# Substitutions in a nanobody directed at a STAS/SEC14 domain-containing protein

The target was a STAS/SEC14 domain-containing protein from unclassified Pseudoalteromonas.

Target sequence: MFKPHGEWFYKISPPCVFIEFRGCVNKEAFVDFTNKIADEITGNSIKNLHHLIINVKQFELATAESVHIAKAYFETVKSRGYKQVDYVAPNSVAQSLIESVWKDSGLKVTFHKDINSFLEINPQCEEMRAWLESAT

Starting nanobody, numbered sequentially along the chain: QVQLQESGGGLVQAGGSLRLSCAASGSTFIFKRMGWYRQAPGKLRELVAAIKYNGSTKYADSVKGRFTISRDNAKNTVYLQMNSLKAEDTAVYYCNAELAGLGPPIDYWGQGTQVTVSS

Predicted complex (target, then binder):
Amino acid sequence: MFKPHGEWFYKISPPCVFIEFRGCVNKEAFVDFTNKIADEITGNSIKNLHHLIINVKQFELATAESVHIAKAYFETVKSRGYKQVDYVAPNSVAQSLIESVWKDSGLKVTFHKDINSFLEINPQCEEMRAWLESAT
Amino acid sequence: QVQLQESGGGLVQAGGSLRLSCAASGSTFIFKRMGWYRQAPGKLRELVAAIKYNGSTKYADSVKGRFTISRDNAKNTVYLQMNSLKAEDTAVYYCNAELAGLGPPIDYWGQGTQVTVSS
């Protein structure tokens, strides 16, 4: 059994869920993230979540175990009503990993070089620029 | 695609013990909460015990001190050690697993295993 490693942050602004992962993420950290965000969604009766934005600028690596768990976790997001998934600033290793995680999800995953590129295509998210920039 | 398989039920004399097991098959999910419910004839299904991923537990008052819930996160398996069994513990015991997510939680249920306590 290992302690959580890696960092995560999120902000929910319906219809969007913004997430950042930093460093080397293990299973324990991923599980902590999933429990915390589920508690907030349930505890505040948050509805109509359709768009995931995941900032990976400071993400380095994930363990094989955490990749398998992330894949299983994200397989349910389409059935939960999510329609759009955007990743911001992946390195090449991260992009390959993310493609593997989402392969069977049935959702289109789009990769953006940086925050500016993401916001050019998603201007409806401009109000989140400060959050996206401060979390990086 | 997630399936929960209960085992360990059966016939036991009052004062005896049983250990129920429930494994989630065909999945690598990590469940926020796993637990056991039971339903006796003519009664509503009731919570017996639950355990969160972090190990915190909850018990029905009628089983406190006699039953112990535990989980093996690596195997996605939950256990119920039932000691000092009484006739009123006779019921079908159902495994439950709650998947946390980016929306409402999803509950999975097993088919149930019969526990019968005879005097």

All structures and outcomes described here were computed predictions, unverified by measurement.

## Step 1. p.Gly103Val

Binder Gly103, in CDR3, made a backbone hydrogen bond to target Arg80. Binding was modelled for p.Gly103Val, which hurt it relative to the starting design. The variant could not be placed reliably on the target. A branched side chain may have crowded the loop or disfavored its turn.

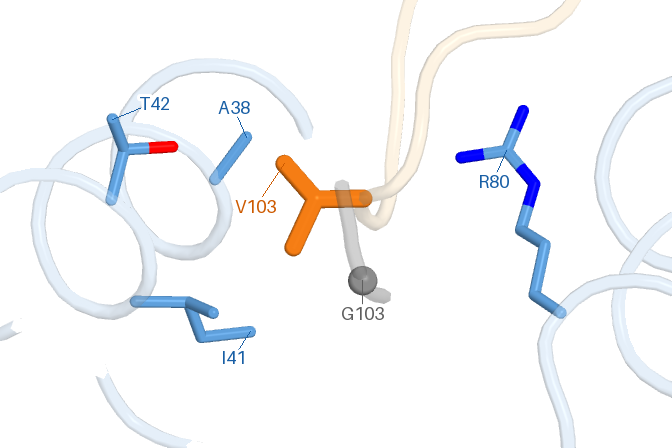
Close-up of p.Gly103Val (old side chain gray, new orange) with target Ala38, Ile41, Thr42 and Arg80 (blue). The close-ups each come from a single predicted structure, whose polar contacts are dashed; some don't hold up in repeat predictions, and the text doesn't count them.

## Step 2. p.Phe29Asn

In CDR1, binder Phe29 lay against Ala72 and Thr76 of a target helix. The model indicated that p.Phe29Asn likely had no effect on binding. Asn29 kept only the Ala72 contact, suggesting that the aromatic ring had contributed little.

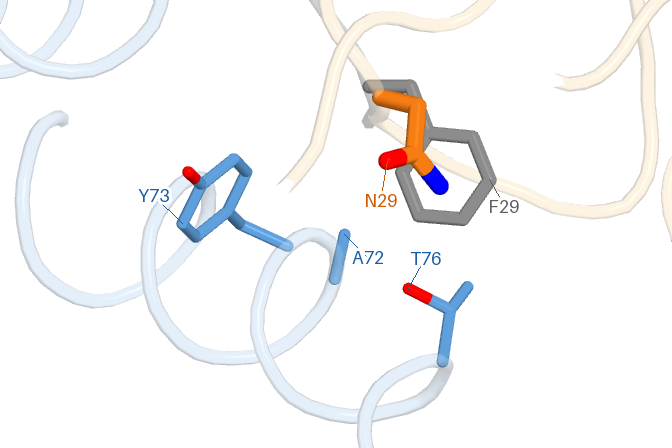
Close-up of p.Phe29Asn with target Ala72, Tyr73 and Thr76.

## Step 3. p.Tyr53Arg

Binder Tyr53, in CDR2, rested on target Val31. For the p.Tyr53Arg variant, predicted affinity stayed level with the current lead. Arg53 still reached Val31 and hydrogen-bonded to target Asn35, while binder Phe29 traded target Ala72 for Lys27, Val31 and Ile69. Arginine's long side chain plausibly stood in for the ring.

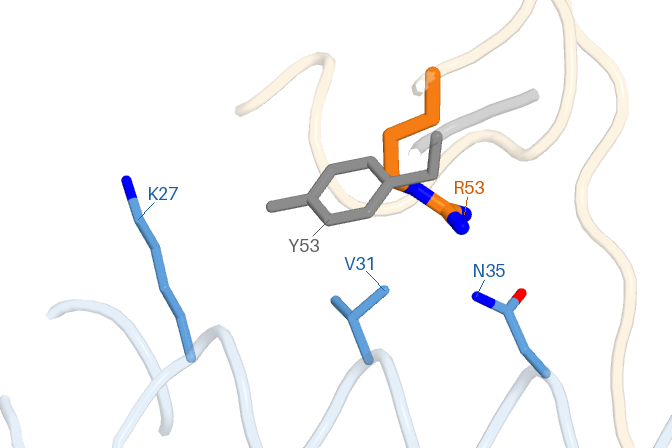
Close-up of p.Tyr53Arg with target Lys27, Val31 and Asn35.

## Step 4. p.Gly103Leu

Leucine replaced binder Gly103, whose backbone bonded to target Arg80. Once p.Gly103Leu was introduced, the nanobody was predicted to become a weaker binder. No dependable binding arrangement emerged. As with valine, the loop may have lacked room for a projecting side chain.

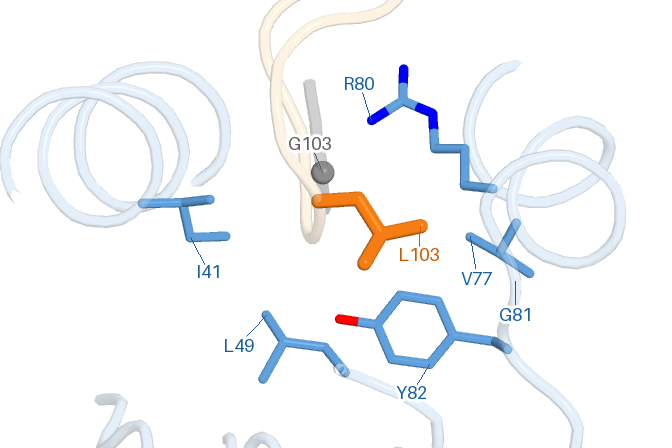
Close-up of p.Gly103Leu with target Ile41, Leu49, Arg80 and Tyr82.

## Step 5. p.Leu99Val

Binder Leu99, in CDR3, only grazed target Thr76 and Arg80. According to the prediction, p.Leu99Val made the binder no better or worse at holding the target. Val99 brushed Arg80 alone, so shortening this side chain probably sacrificed little. The starting design remained the current lead.

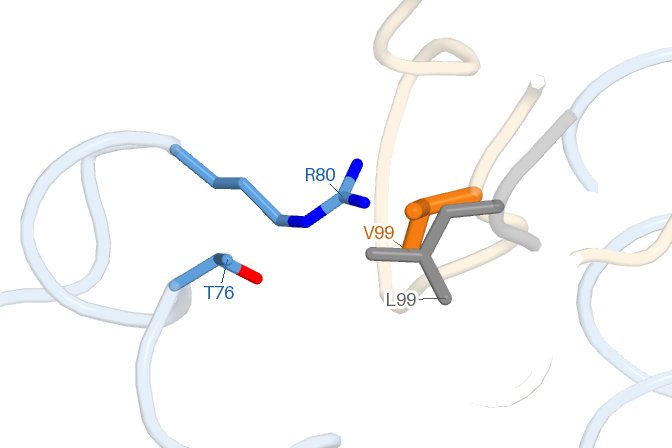
Close-up of p.Leu99Val with target Thr76 and Arg80.

## Step 6. p.Lys32Tyr

Binder Lys32, in CDR1, formed a salt bridge with target Asp39. The p.Lys32Tyr variant was predicted to perform better than the current lead and replaced it. Tyr32 made no persistent target contact. However, binder Phe31 gained packing against target Phe30, Thr34 and Ile69, while binder Phe29 left target Ala72. The benefit was probably indirect, with CDR1 settling so that hydrophobic packing outweighed the lost charge pair.

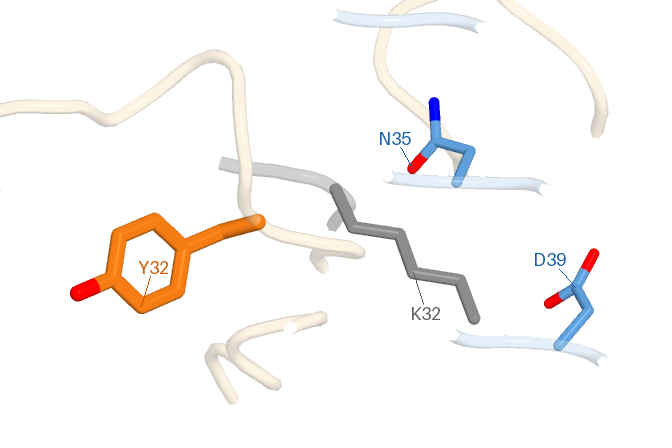
Close-up of p.Lys32Tyr with target Asn35 and Asp39.

## Step 7. p.Gly103Thr

In the Tyr32 background, binder Gly103 still made its backbone bond to target Arg80. Binding was modelled for p.Gly103Thr, which weakened it. Thr103 hydrogen-bonded to the backbone of target Ile46 and touched target Lys47, but binder Pro104 lost its own backbone bond to Arg80. The new contacts apparently did not repay the loss of that anchor.

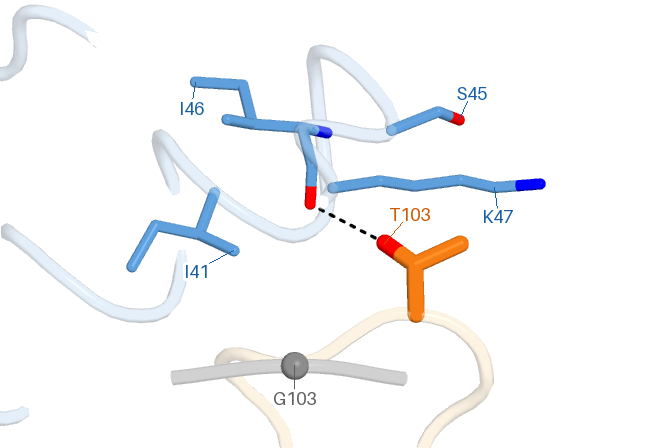
Close-up of p.Gly103Thr with target Ile41, Ser45, Ile46 and Lys47, the earlier binder overlaid on the new pose.

## Step 8. p.Glu98Tyr

Binder Glu98, in CDR3, had no lasting contact with the target. The model indicated that p.Glu98Tyr likely diminished binding. Tyr98 gained packing against target Thr42, so the contacts did not explain the decline.

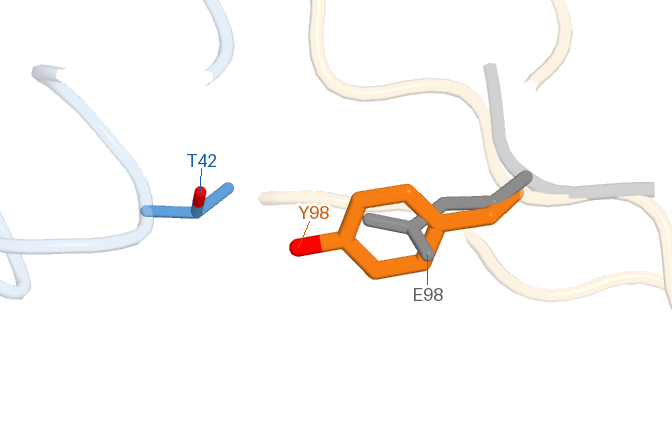
Close-up of p.Glu98Tyr with target Thr42.

## Step 9. p.Gly103Asp

Aspartate replaced binder Gly103, the backbone partner of target Arg80. For the p.Gly103Asp variant, predicted affinity fell sharply relative to the current lead. Its placement on the target was uncertain. Beyond any crowding, burying a carboxylate near nonpolar target residues may have been costly.

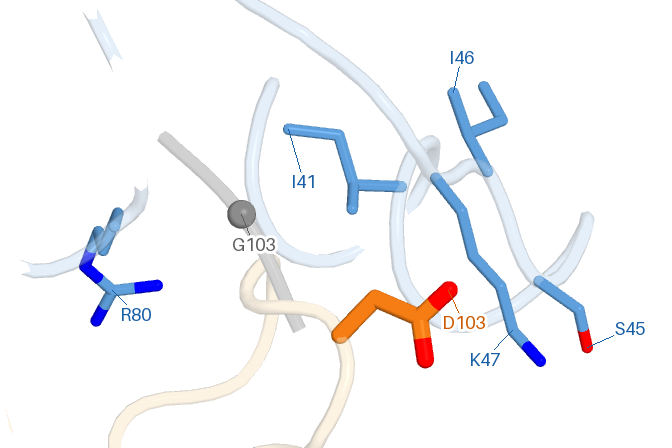
Close-up of p.Gly103Asp, overlaid on the earlier design's pose, with target Ile41, Ile46, Lys47 and Arg80.

## Step 10. p.Gly103Pro

This substitution exchanged the flexible binder Gly103, bonded through its backbone to target Arg80, for a rigid ring. With p.Gly103Pro introduced, the nanobody was predicted to bind neither more tightly nor more weakly, and the current lead was retained.

Pro103 packed against target Val17, Ile41 and Leu49 and made a backbone bond to target Tyr82. Binder Phe31 gained target Thr76, and binder Arg33 met target Ala38 and paired with Asp39. Meanwhile, binder Leu102 lost target Ile37, Phe74 and its own bond to Tyr82. These changes plausibly cancelled, with proline's compact ring fitting the turn better than a projecting side chain.

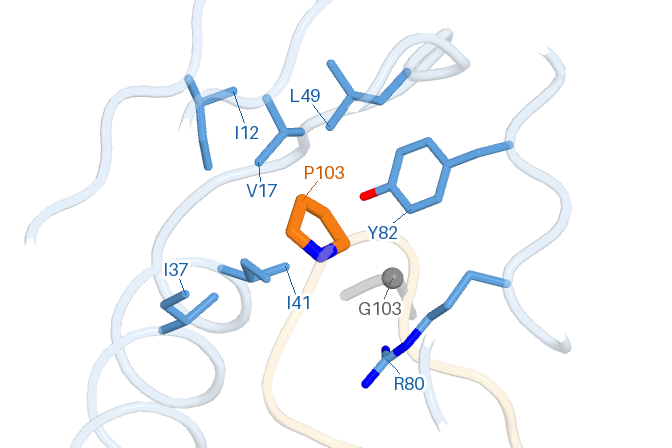
Close-up of p.Gly103Pro with target Val17, Ile41, Leu49, Arg80 and Tyr82.

## Step 11. p.Leu102Pro

Binder Leu102, in CDR3, sat among target Ile37, Leu52, Tyr73, Phe74 and Tyr82, with a backbone hydrogen bond to Tyr82. The p.Leu102Pro variant was predicted to perform far better than the current lead and was carried forward.

Pro102 kept that bond and contacted target Ile19, Ile37 and Tyr73. Binder Thr28 and Phe31 gained target Thr76, and binder Arg33 formed a salt bridge with target Asp39, although binder Gly103 lost its bond to target Arg80. Because proline restricts backbone rotation, it may have held CDR3 in a fitting shape while still offering a nonpolar surface to the pocket.

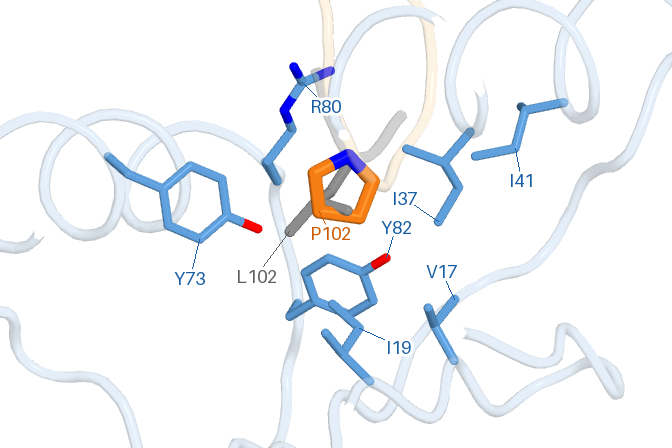
Close-up of p.Leu102Pro with target Ile19, Ile37, Tyr73 and Tyr82.

## Step 12. p.Pro104Asp

Binder Pro104, in CDR3, made a backbone hydrogen bond to target Arg80. According to the prediction, p.Pro104Asp made the binder much worse at holding the target. Asp104 kept the bond and added a salt bridge to target Lys47, and binder Pro102 gained target Val77. However, the Thr76 contacts and Asp39 salt bridge acquired in step 11 disappeared. Proline's rigidity probably mattered more than the new charge pair.

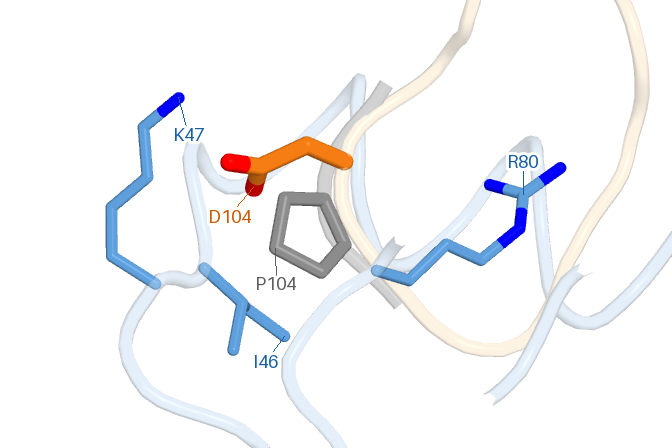
Close-up of p.Pro104Asp with target Ile46, Lys47 and Arg80.

## Step 13. p.Tyr53Leu

In the current lead, binder Tyr53 touched target Met1 and Val31. Binding was modelled for p.Tyr53Leu, which hurt it greatly. Leu53 retained only Val31, binder Ile30 lost contact with that same target residue, and binder Ala100 lost target Asn35. Since arginine had been tolerated in the starting design, this position may have needed reach or a polar tip, which leucine lacked.

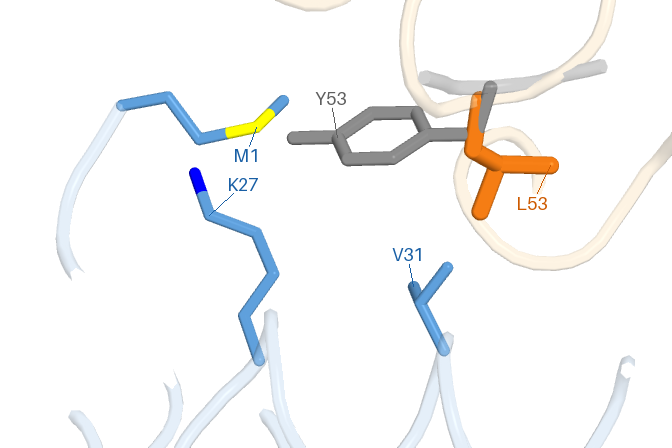
Close-up of p.Tyr53Leu with target Met1, Lys27 and Val31.

## Step 14. p.Ala100Leu

Binder Ala100, in CDR3, lay against target Thr34 and Asn35 and made a backbone bond to target Arg80. The model indicated that p.Ala100Leu likely enhanced binding, and the variant became the current lead. Leu100 kept those contacts and reached target Ala38, a turn further along the helix. The extra nonpolar coverage apparently outweighed losing the salt bridge between binder Arg33 and target Asp39.

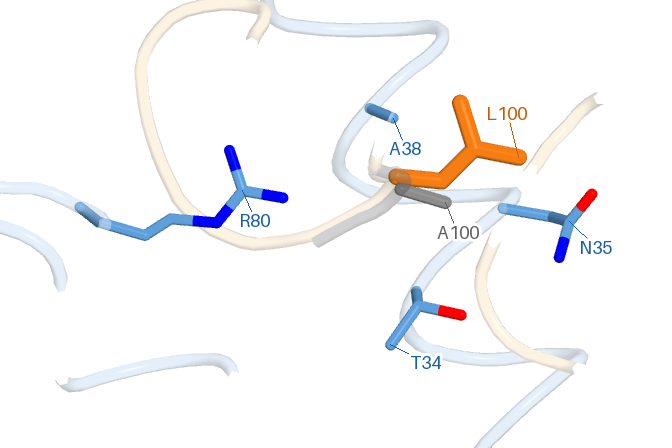
Close-up of p.Ala100Leu with target Thr34, Asn35, Ala38 and Arg80.

## Step 15. p.Gly103Tyr

Binder Gly103 now only skimmed target Ile41, Leu49, Arg80 and Tyr82. For the p.Gly103Tyr variant, predicted affinity fell far below that of the current lead. Tyr103 leaned on Arg80, but binder Leu100 lost its backbone bond to that residue. Binder Phe31 and Pro102 also lost target Thr76 and Ile19, respectively. The bulky ring probably unseated the loop.

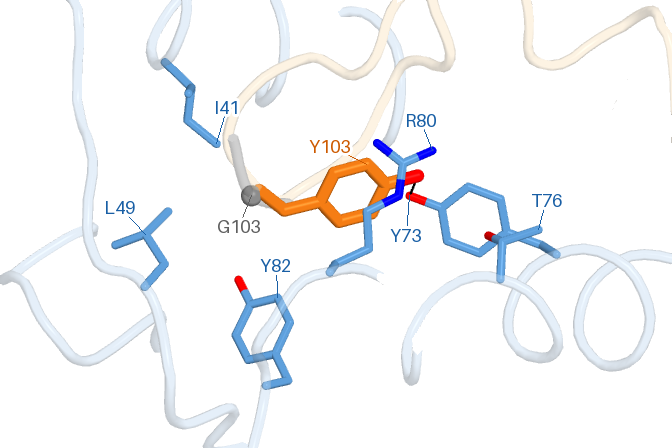
Close-up of p.Gly103Tyr with target Ile41, Leu49, Thr76, Arg80 and Tyr82.

## Final design and target preferences

The best design carried p.Lys32Tyr+p.Ala100Leu+p.Leu102Pro. It was predicted to bind far better than the starting nanobody, with a confidently modelled interface.

Final sequence: QVQLQESGGGLVQAGGSLRLSCAASGSTFIFYRMGWYRQAPGKLRELVAAIKYNGSTKYADSVKGRFTISRDNAKNTVYLQMNSLKAEDTAVYYCNAELLGPGPPIDYWGQGTQVTVSS

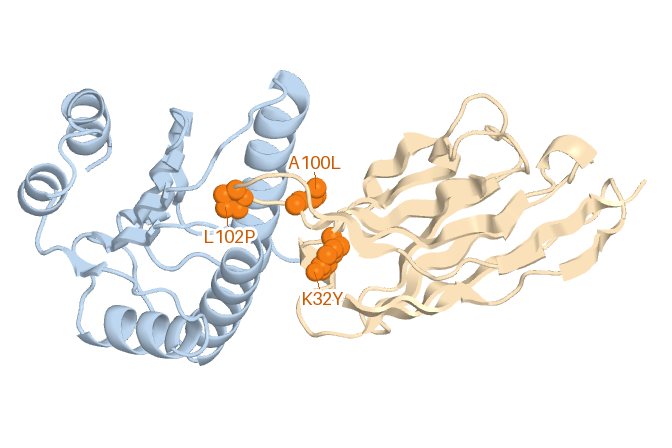
The final complex, with the target pale blue, the binder pale orange and the substituted side chains as orange spheres.

The predictions favored a conformationally restrained CDR3, with Pro102 against hydrophobic target residues Ile19, Ile37 and Tyr73, and Leu100 along the target helix from Thr34 to Ala38. Backbone hydrogen bonds anchored the loop, joining binder Leu99, Leu100 and Pro104 to target Arg80, binder Gly101 to target Thr34, and binder Pro102 to target Tyr82. Binder Ile106 also rested on Arg80.

Outside CDR3, the favored binder used aromatic Phe31 to span the target helices around Thr34 and Tyr73, with supporting packing from Thr28 and Ile30. Tyrosine was preferred to lysine at binder position 32, and a long, polar-tipped side chain suited position 53. Binder Lys52 supplied a salt bridge to target Asp39.

The predictions disfavored projecting side chains at binder position 103, where proline was the only tested replacement that matched glycine. They also disfavored aspartate at 104, leucine at 53 and tyrosine at 98. Overall, loop shape and nonpolar fit appeared to count for more than individual salt bridges.